A minibinder against the PASTA domain of StkP

The target was a PASTA domain of StkP, a serine/threonine protein kinase of Streptococcus pneumoniae. Its site centred on a helical face bearing the hydrophobic Phe17 and Ile25 among the polar Glu16, Asn20, Asn21 and Gln24, with loops around Ser14 and Gly44 completing the surface.

Target sequence: KVTSVAMPSYIGSSLEFTKNNLIQIVGIKEANIEVVEVTTAPAGSVEGMVVEQSPRAGEKVDLNKTRVKISIYK

Starting binder, 89 residues: MINFTVTKRKYGYFLVYENDEFLIMAELIRRGDGKYRLNISIKLANGEFYDLTDPDELYDIEESDAKAEAVKLANEKAEKGLKAIDAAQ

Structure prediction before any mutation:
């Protein structure tokens, strides 16, 4: 059973896709997902787009322990 | 041909398909520059997943065509991805 995976890239995805992907595809527990709103973002960003994530893409994720932080452009 | 459940969102479309073998989740999203990007992942029944998104692949799509293009692109990527996964088994 897989308990450690590489973090996908969600930069440029909607919040809904990101949360659903983290929970249903990757298997991160919803309680371990924190969403924060930011007011600055790269040019071309749209409302509700992910502009930063922790862990970063490619970093190791423990499906049971890792806390994920998703920053959404407001 | 994969019969996605397609839901309209403010800046694009959300697409989901699930059966006994895999779950496919995709999103065609319109960027601030007006181009579209497809986000797509597949999860297999054994729990393995594959991120098929190419963040540099952008599409010039008319908004009135976006739903049909979302279905077309998600199908192309999912079929190619499933084929590649099957070949690696």
């Amino acid at each position: 059973k897989v308990t450690s995976v590489a973090m996908p890239s969600y930069i440029g995805s909607s919040l809904e896709f990101t949360k659903n992907n983290l929970i249903q595809i990757v298997g991160i527990k919803e309680a371990n997902i924190e969403v924060v709103e930011v007011t600055t973002a790269p040019a071309g960003s749209v409302e509700g787009m992910v502009v930063e994530q922790s862990p970063r893409a490619g970093e190791k994720v423990d499906l049971n322990k890792t806390r994920v932080k998703i920053s959404i452009y407001k | 041909m994969i019969n996605f459940t397609v839901t309209k969102r403010k800046y694009g479309y959300f697409l989901v398909y699930e059966n006994d073998e895999f779950l496919i989740m995709a999103e065609l999203i319109r960027r601030g520059d007006g181009k579209y990007r497809l986000n797509i992942s597949i999860k297999l029944a054994n729990g393995e997943f594959y991120d098929l998104t190419d963040p540099d692949e952008l599409y010039d799509i008319e908004e009135s065509d976006a739903k049909a293009e979302a279905v077309k692109l998600a199908n192309e990527k999912a079929e190619k991805g499933l084929k590649a996964i099957d070949a690696a088994q």

All structures and binding outcomes described here were predicted by computer, not measured. Below, target residues are labelled as such, and all others belong to the binder. The starting design served as the first lead.

1. The first variant combined Arg9Thr, Ser41Ala and Ala68Lys. Loop residue Arg9 had formed a salt bridge with target Glu16, strand residue Ser41 had hydrogen-bonded to target Asn21, and helical Ala68 had no lasting contact. The variant was predicted to be the weaker binder and was discarded. Thr9 and Ala41 only grazed the former partners and Lys68 found none, so the lost polar interactions were the likely cause.

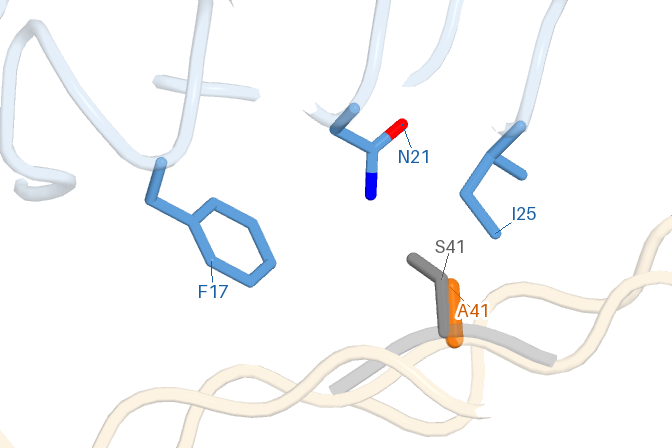
Ser41Ala beside target Phe17, Asn21 and Ile25, with the old side chain gray, the new one orange and target residues blue. These views use one predicted model apiece and draw its polar contacts as dashes; some don't hold up in repeat predictions, and the text doesn't count them.

2. Glu27Phe and Arg37Tyr altered neighbouring strands. Glu27 had hydrogen-bonded to the side chain and backbone of target Ser14, and Arg37 to the backbone of target Ile11. Applied to the current lead, the pair strongly disfavored modelled binding. Tyr37 preserved its backbone bond, whereas Phe27 merely rested against target Ser14 and Phe17, suggesting that packing could not replace the carboxylate's hydrogen bonds.

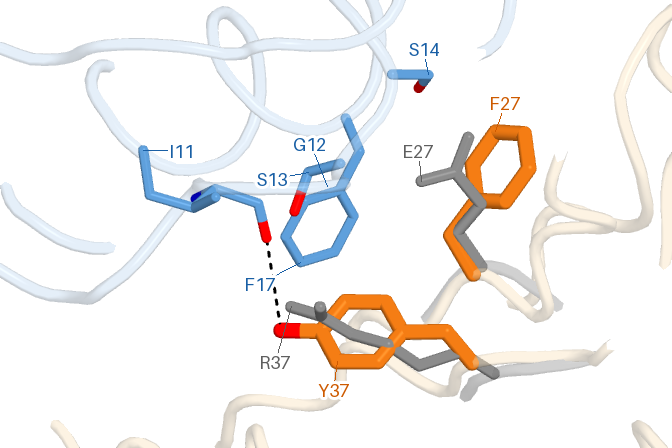
Glu27Phe and Arg37Tyr with target Ile11, Gly12, Ser14 and Phe17.

3. Leu38Phe, in a strand, and Ala68Glu, in the helix, replaced residues without steady target contacts. The variant showed essentially unchanged predicted binding and was not retained. Asp51 gained contact with target Pro8, but neither new side chain engaged the target, which probably explained the indifference.

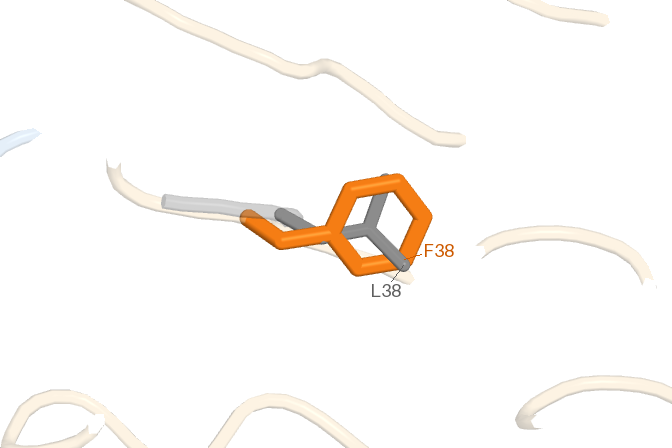
Leu38Phe, with no target residue near enough to be drawn.

4. Phe14Asn, Glu27Tyr and Arg37Thr all fell in strands. Phe14 had lain against target Phe17 and Asn20, while Glu27 and Arg37 had bonded to target Ser14 and Ile11. The computed consequence for complex formation was a loss. Asn14 and Thr37 scarcely reached the target, and Tyr27 made contact without hydrogen bonds. Both reduced aromatic packing and missing polar anchors may have contributed.

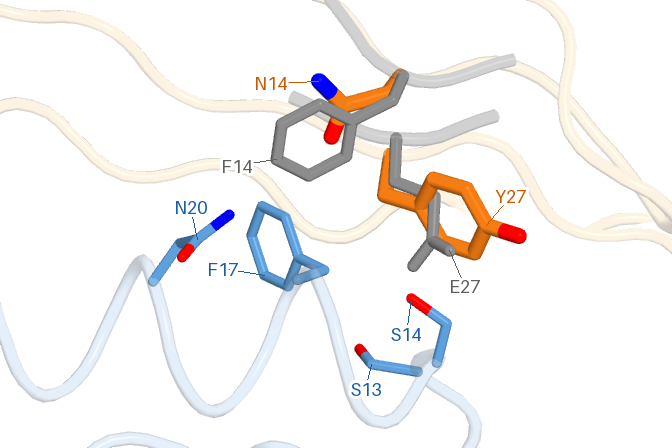
Glu27Tyr and Phe14Asn with target Ser13, Ser14, Phe17 and Asn20.

5. A variant carrying the loop changes Arg9Glu and Gly32Leu was built from the current lead, where Arg9 paired with target Glu16 and Gly32 shared a backbone hydrogen bond with target Gly44. It was expected to bind more weakly. Glu9 bonded to target Ser14 but brought a like charge near target Glu16, and Leu32 touched target Gly44 without the backbone bond. Repulsion and the lost pairings were plausible causes.

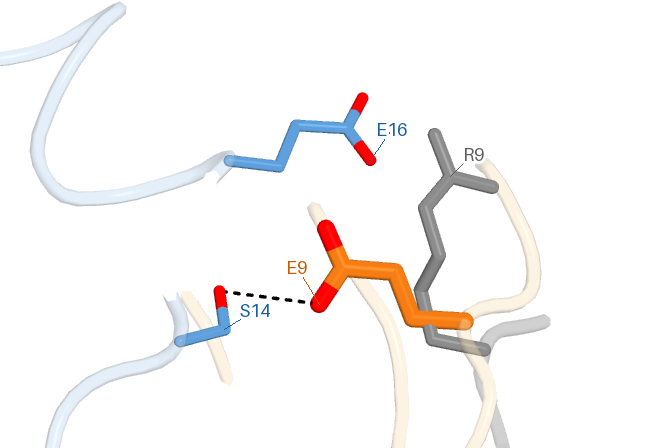
Arg9Glu near target Ser14 and Glu16.

6. Tyr11Lys, Gly32His and Phe49Met came next. Loop residues Tyr11 and Gly32 had met target Val46 and Gly44, and strand residue Phe49 had covered target Val5, Pro8, Ile25 and Val26. Together the changes were roughly neutral for predicted binding and were not kept. Met49 retained only target Ile25, and Lys43 lost its bond to target Gln24. However, Lys11 reached target Met49, and His32 and Asn39 bonded to the target backbone, so gains may have offset losses.

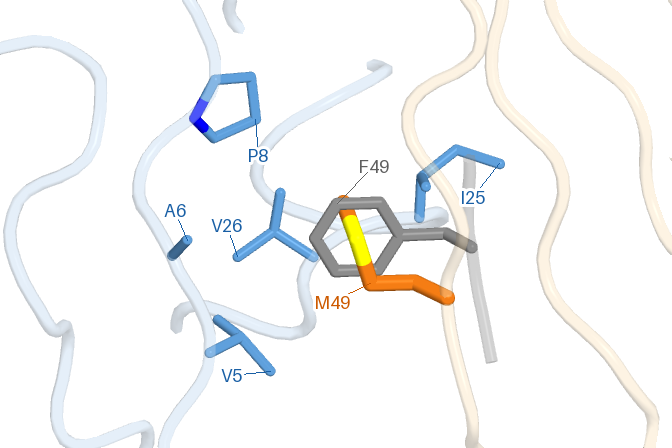
Phe49Met with target Val5, Pro8, Ile25 and Val26.

7. Tyr11Arg was paired with Lys43Ile. Tyr11 had touched target Val46, and strand residue Lys43 had hydrogen-bonded to the backbone of target Gln24 and Ile25. The variant showed greatly reduced binding in the model. Arg11 added a bond to the backbone of target Glu47, but Ile43 could only lean on target Ile25, and Met25 and Glu27 also lost contacts. Removing the hydrogen-bond donor at position 43 was a likely contributor.

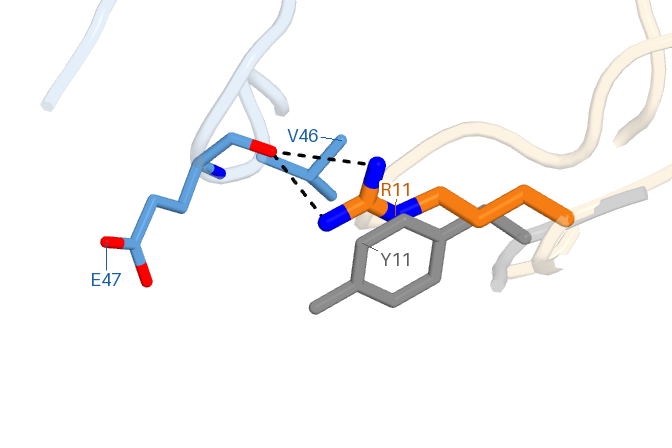
Tyr11Arg beside target Val46 and Glu47.

8. Lys77Arg altered a helical residue with no persistent target contact. It made no appreciable difference to predicted complex formation, and the starting design remained the current lead. Arg77 conserved the charge and likewise stayed out of the interface.

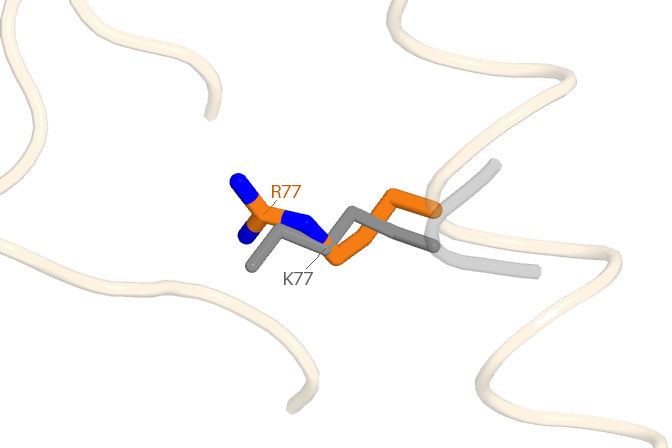
Lys77Arg, with no target residue within drawing distance.

9. Tyr11Phe and Phe14Tyr were introduced where Tyr11 had met target Val46, and Phe14 target Phe17 and Asn20. This variant was predicted to be a slightly stronger binder and became the current lead. Both rings kept their partners, while Tyr14 also contacted target Glu16 and hydrogen-bonded to target Asn20. Its hydroxyl plausibly suited the polar rim around target Phe17, although neither change was tested alone.

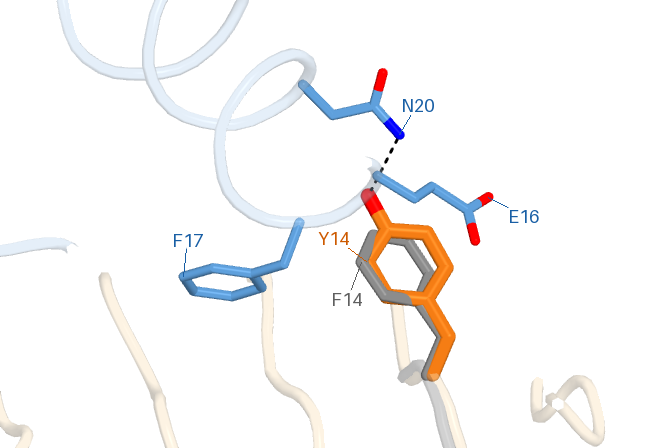
Phe14Tyr with target Glu16, Phe17 and Asn20.

10. Met25Ser and Glu27Ile lay on the same strand. Met25 had spanned target Phe17, Asn20, Asn21, Gln24 and Ile25, and Glu27 had bonded to target Ser14. Applied to the current lead, they strongly disfavored computed binding. No reliable arrangement of the complex emerged, so new contacts could not be assigned. Central packing and a polar anchor were presumably lost together.

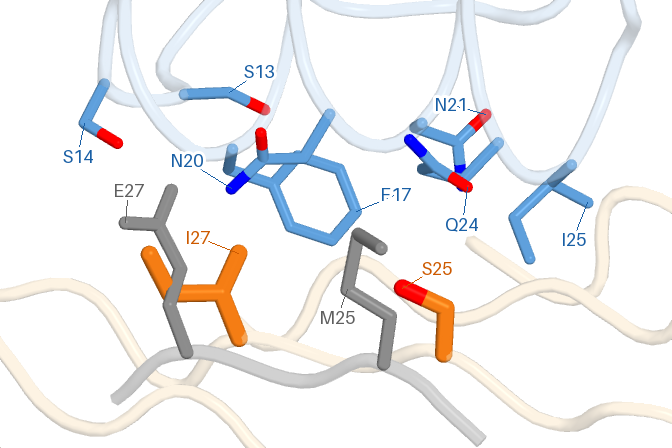
Met25Ser and Glu27Ile with target Ser14, Phe17, Asn21 and Ile25.

11. Tyr14Ala, Met25Glu and Asn39Met replaced strand residues that had all touched target Phe17, with Tyr14 and Asn39 also bonding to target Asn20 and Ser13. The variant showed reduced predicted binding. Ala14 lost contact, Glu25 bonded to the backbone of target Asn21 and touched target Ile25, and Met39 lay against target Tyr10 and Phe17 without a hydrogen bond. Uncovering the target's aromatic ring and placing a charge beside a hydrophobic patch may both have been costly.

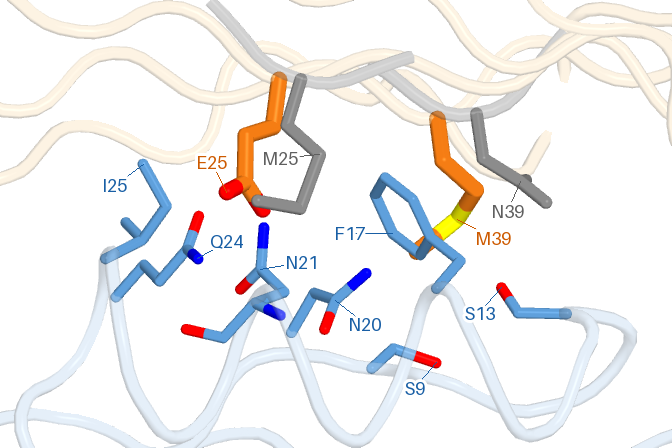
Met25Glu and Asn39Met with target Ser13, Phe17, Asn21 and Ile25.

12. Met25Leu, Gly32Ser and Lys43Arg affected, respectively, the packing across the target helix, the bond to target Gly44, and the bonds to target Gln24 and Ile25. The modelled consequence for complex formation was a gain, and all three entered the current lead. Leu25 contacted target Phe17, Asn20 and Ile25, Ser32 kept the backbone bond while adding contact with target Gly44, and Arg43 bonded only to target Ile25. The less flexible leucine or the closer loop contact may have helped.

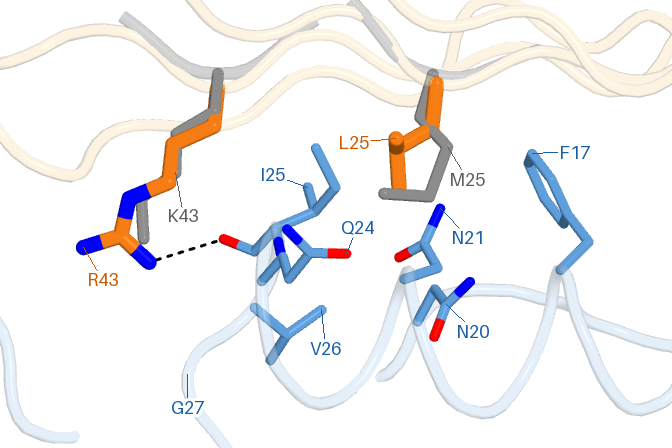
Met25Leu and Lys43Arg with target Phe17, Asn20, Gln24 and Ile25.

13. Tyr14Asn, Arg31Val and Ser41His were built into the strands of the current lead. Tyr14 had engaged target Glu16, Phe17 and Asn20, Arg31 had brushed target Gly44 and Val46, and Ser41 had bonded to target Asn21. The variant was predicted to be much the weaker binder. His41 kept that bond and Val31 met target Val46 and Met49, but Asn14 lost contact, and Phe11, Glu27 and Ser32 lost packing. The missing ring probably mattered, though the bulkier histidine may also have shifted the fit.

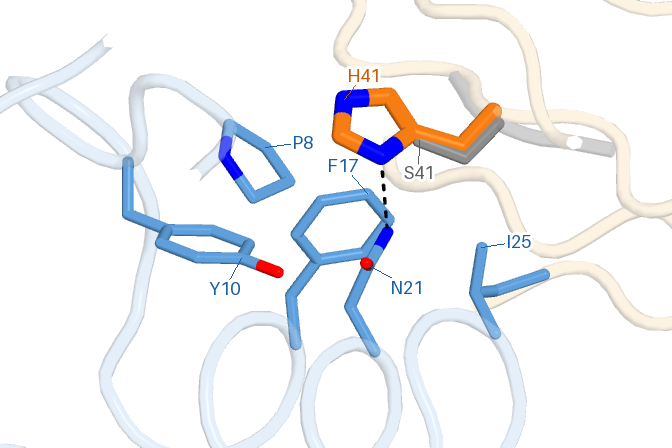
Ser41His with target Phe17, Asn21 and Ile25.

14. Arg43Lys restored the original residue where arginine had touched target Ile25 and bonded to its backbone. Applied alone, the change favored predicted binding and was kept. Lys43 again bonded to the backbone of both target Gln24 and Ile25, although Phe49 lost contact with target Pro8. The compact ammonium group apparently fitted the carbonyls at the helix end better, suggesting that the earlier gain had come from Leu25, Ser32 or both.

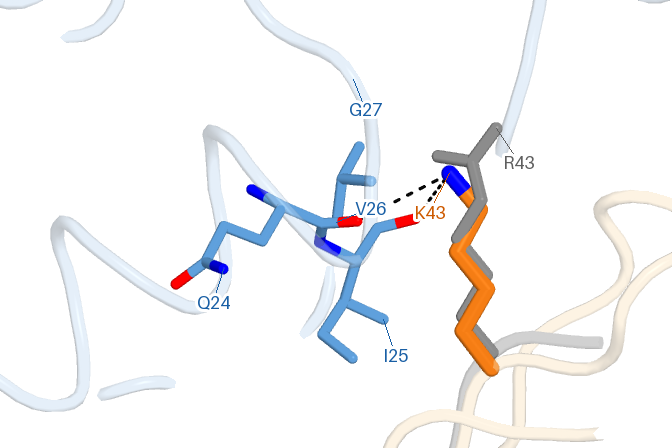
Arg43Lys beside target Gln24, Ile25, Val26 and Gly27.

This last variant was the best overall. It carried Tyr11Phe, Phe14Tyr, Met25Leu and Gly32Ser, had a confidently modelled interface, and was predicted to bind far better than the starting design.

Final sequence: MINFTVTKRKFGYYLVYENDEFLILAELIRRSDGKYRLNISIKLANGEFYDLTDPDELYDIEESDAKAEAVKLANEKAEKGLKAIDAAQ

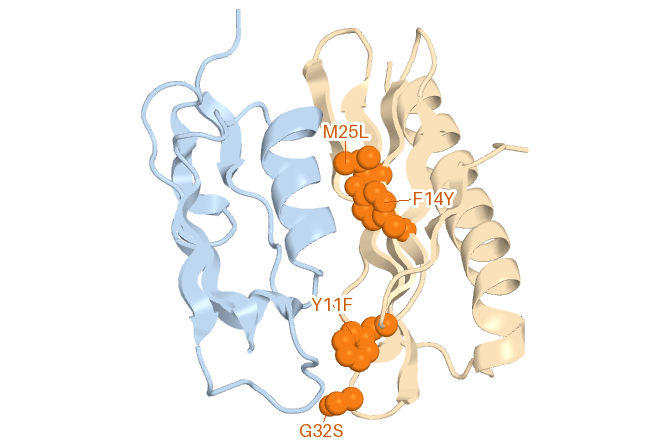
The final complex, with the target pale blue, the binder pale orange and side chains that differ from the start as orange spheres.

Overall, the predictions favored a sheet that covered target Phe17 and Ile25, with an aromatic residue at position 14 and a hydrophobic one at 25, tyrosine and leucine in the best design. Around this core they favored polar partners: Arg9 for target Glu16, Glu27 for target Ser14, Asn39 for target Ser13, Ser41 for target Asn21, and Ser32 for the backbone of target Gly44. Lysine over arginine at position 43 was the only preference isolated by a single change. The combinations to avoid, by prediction, shortened residues 14 or 25, put an acid at 9 or 25, or removed the hydrogen bonds at 27 or 43, while changes confined to positions outside the interface offered little.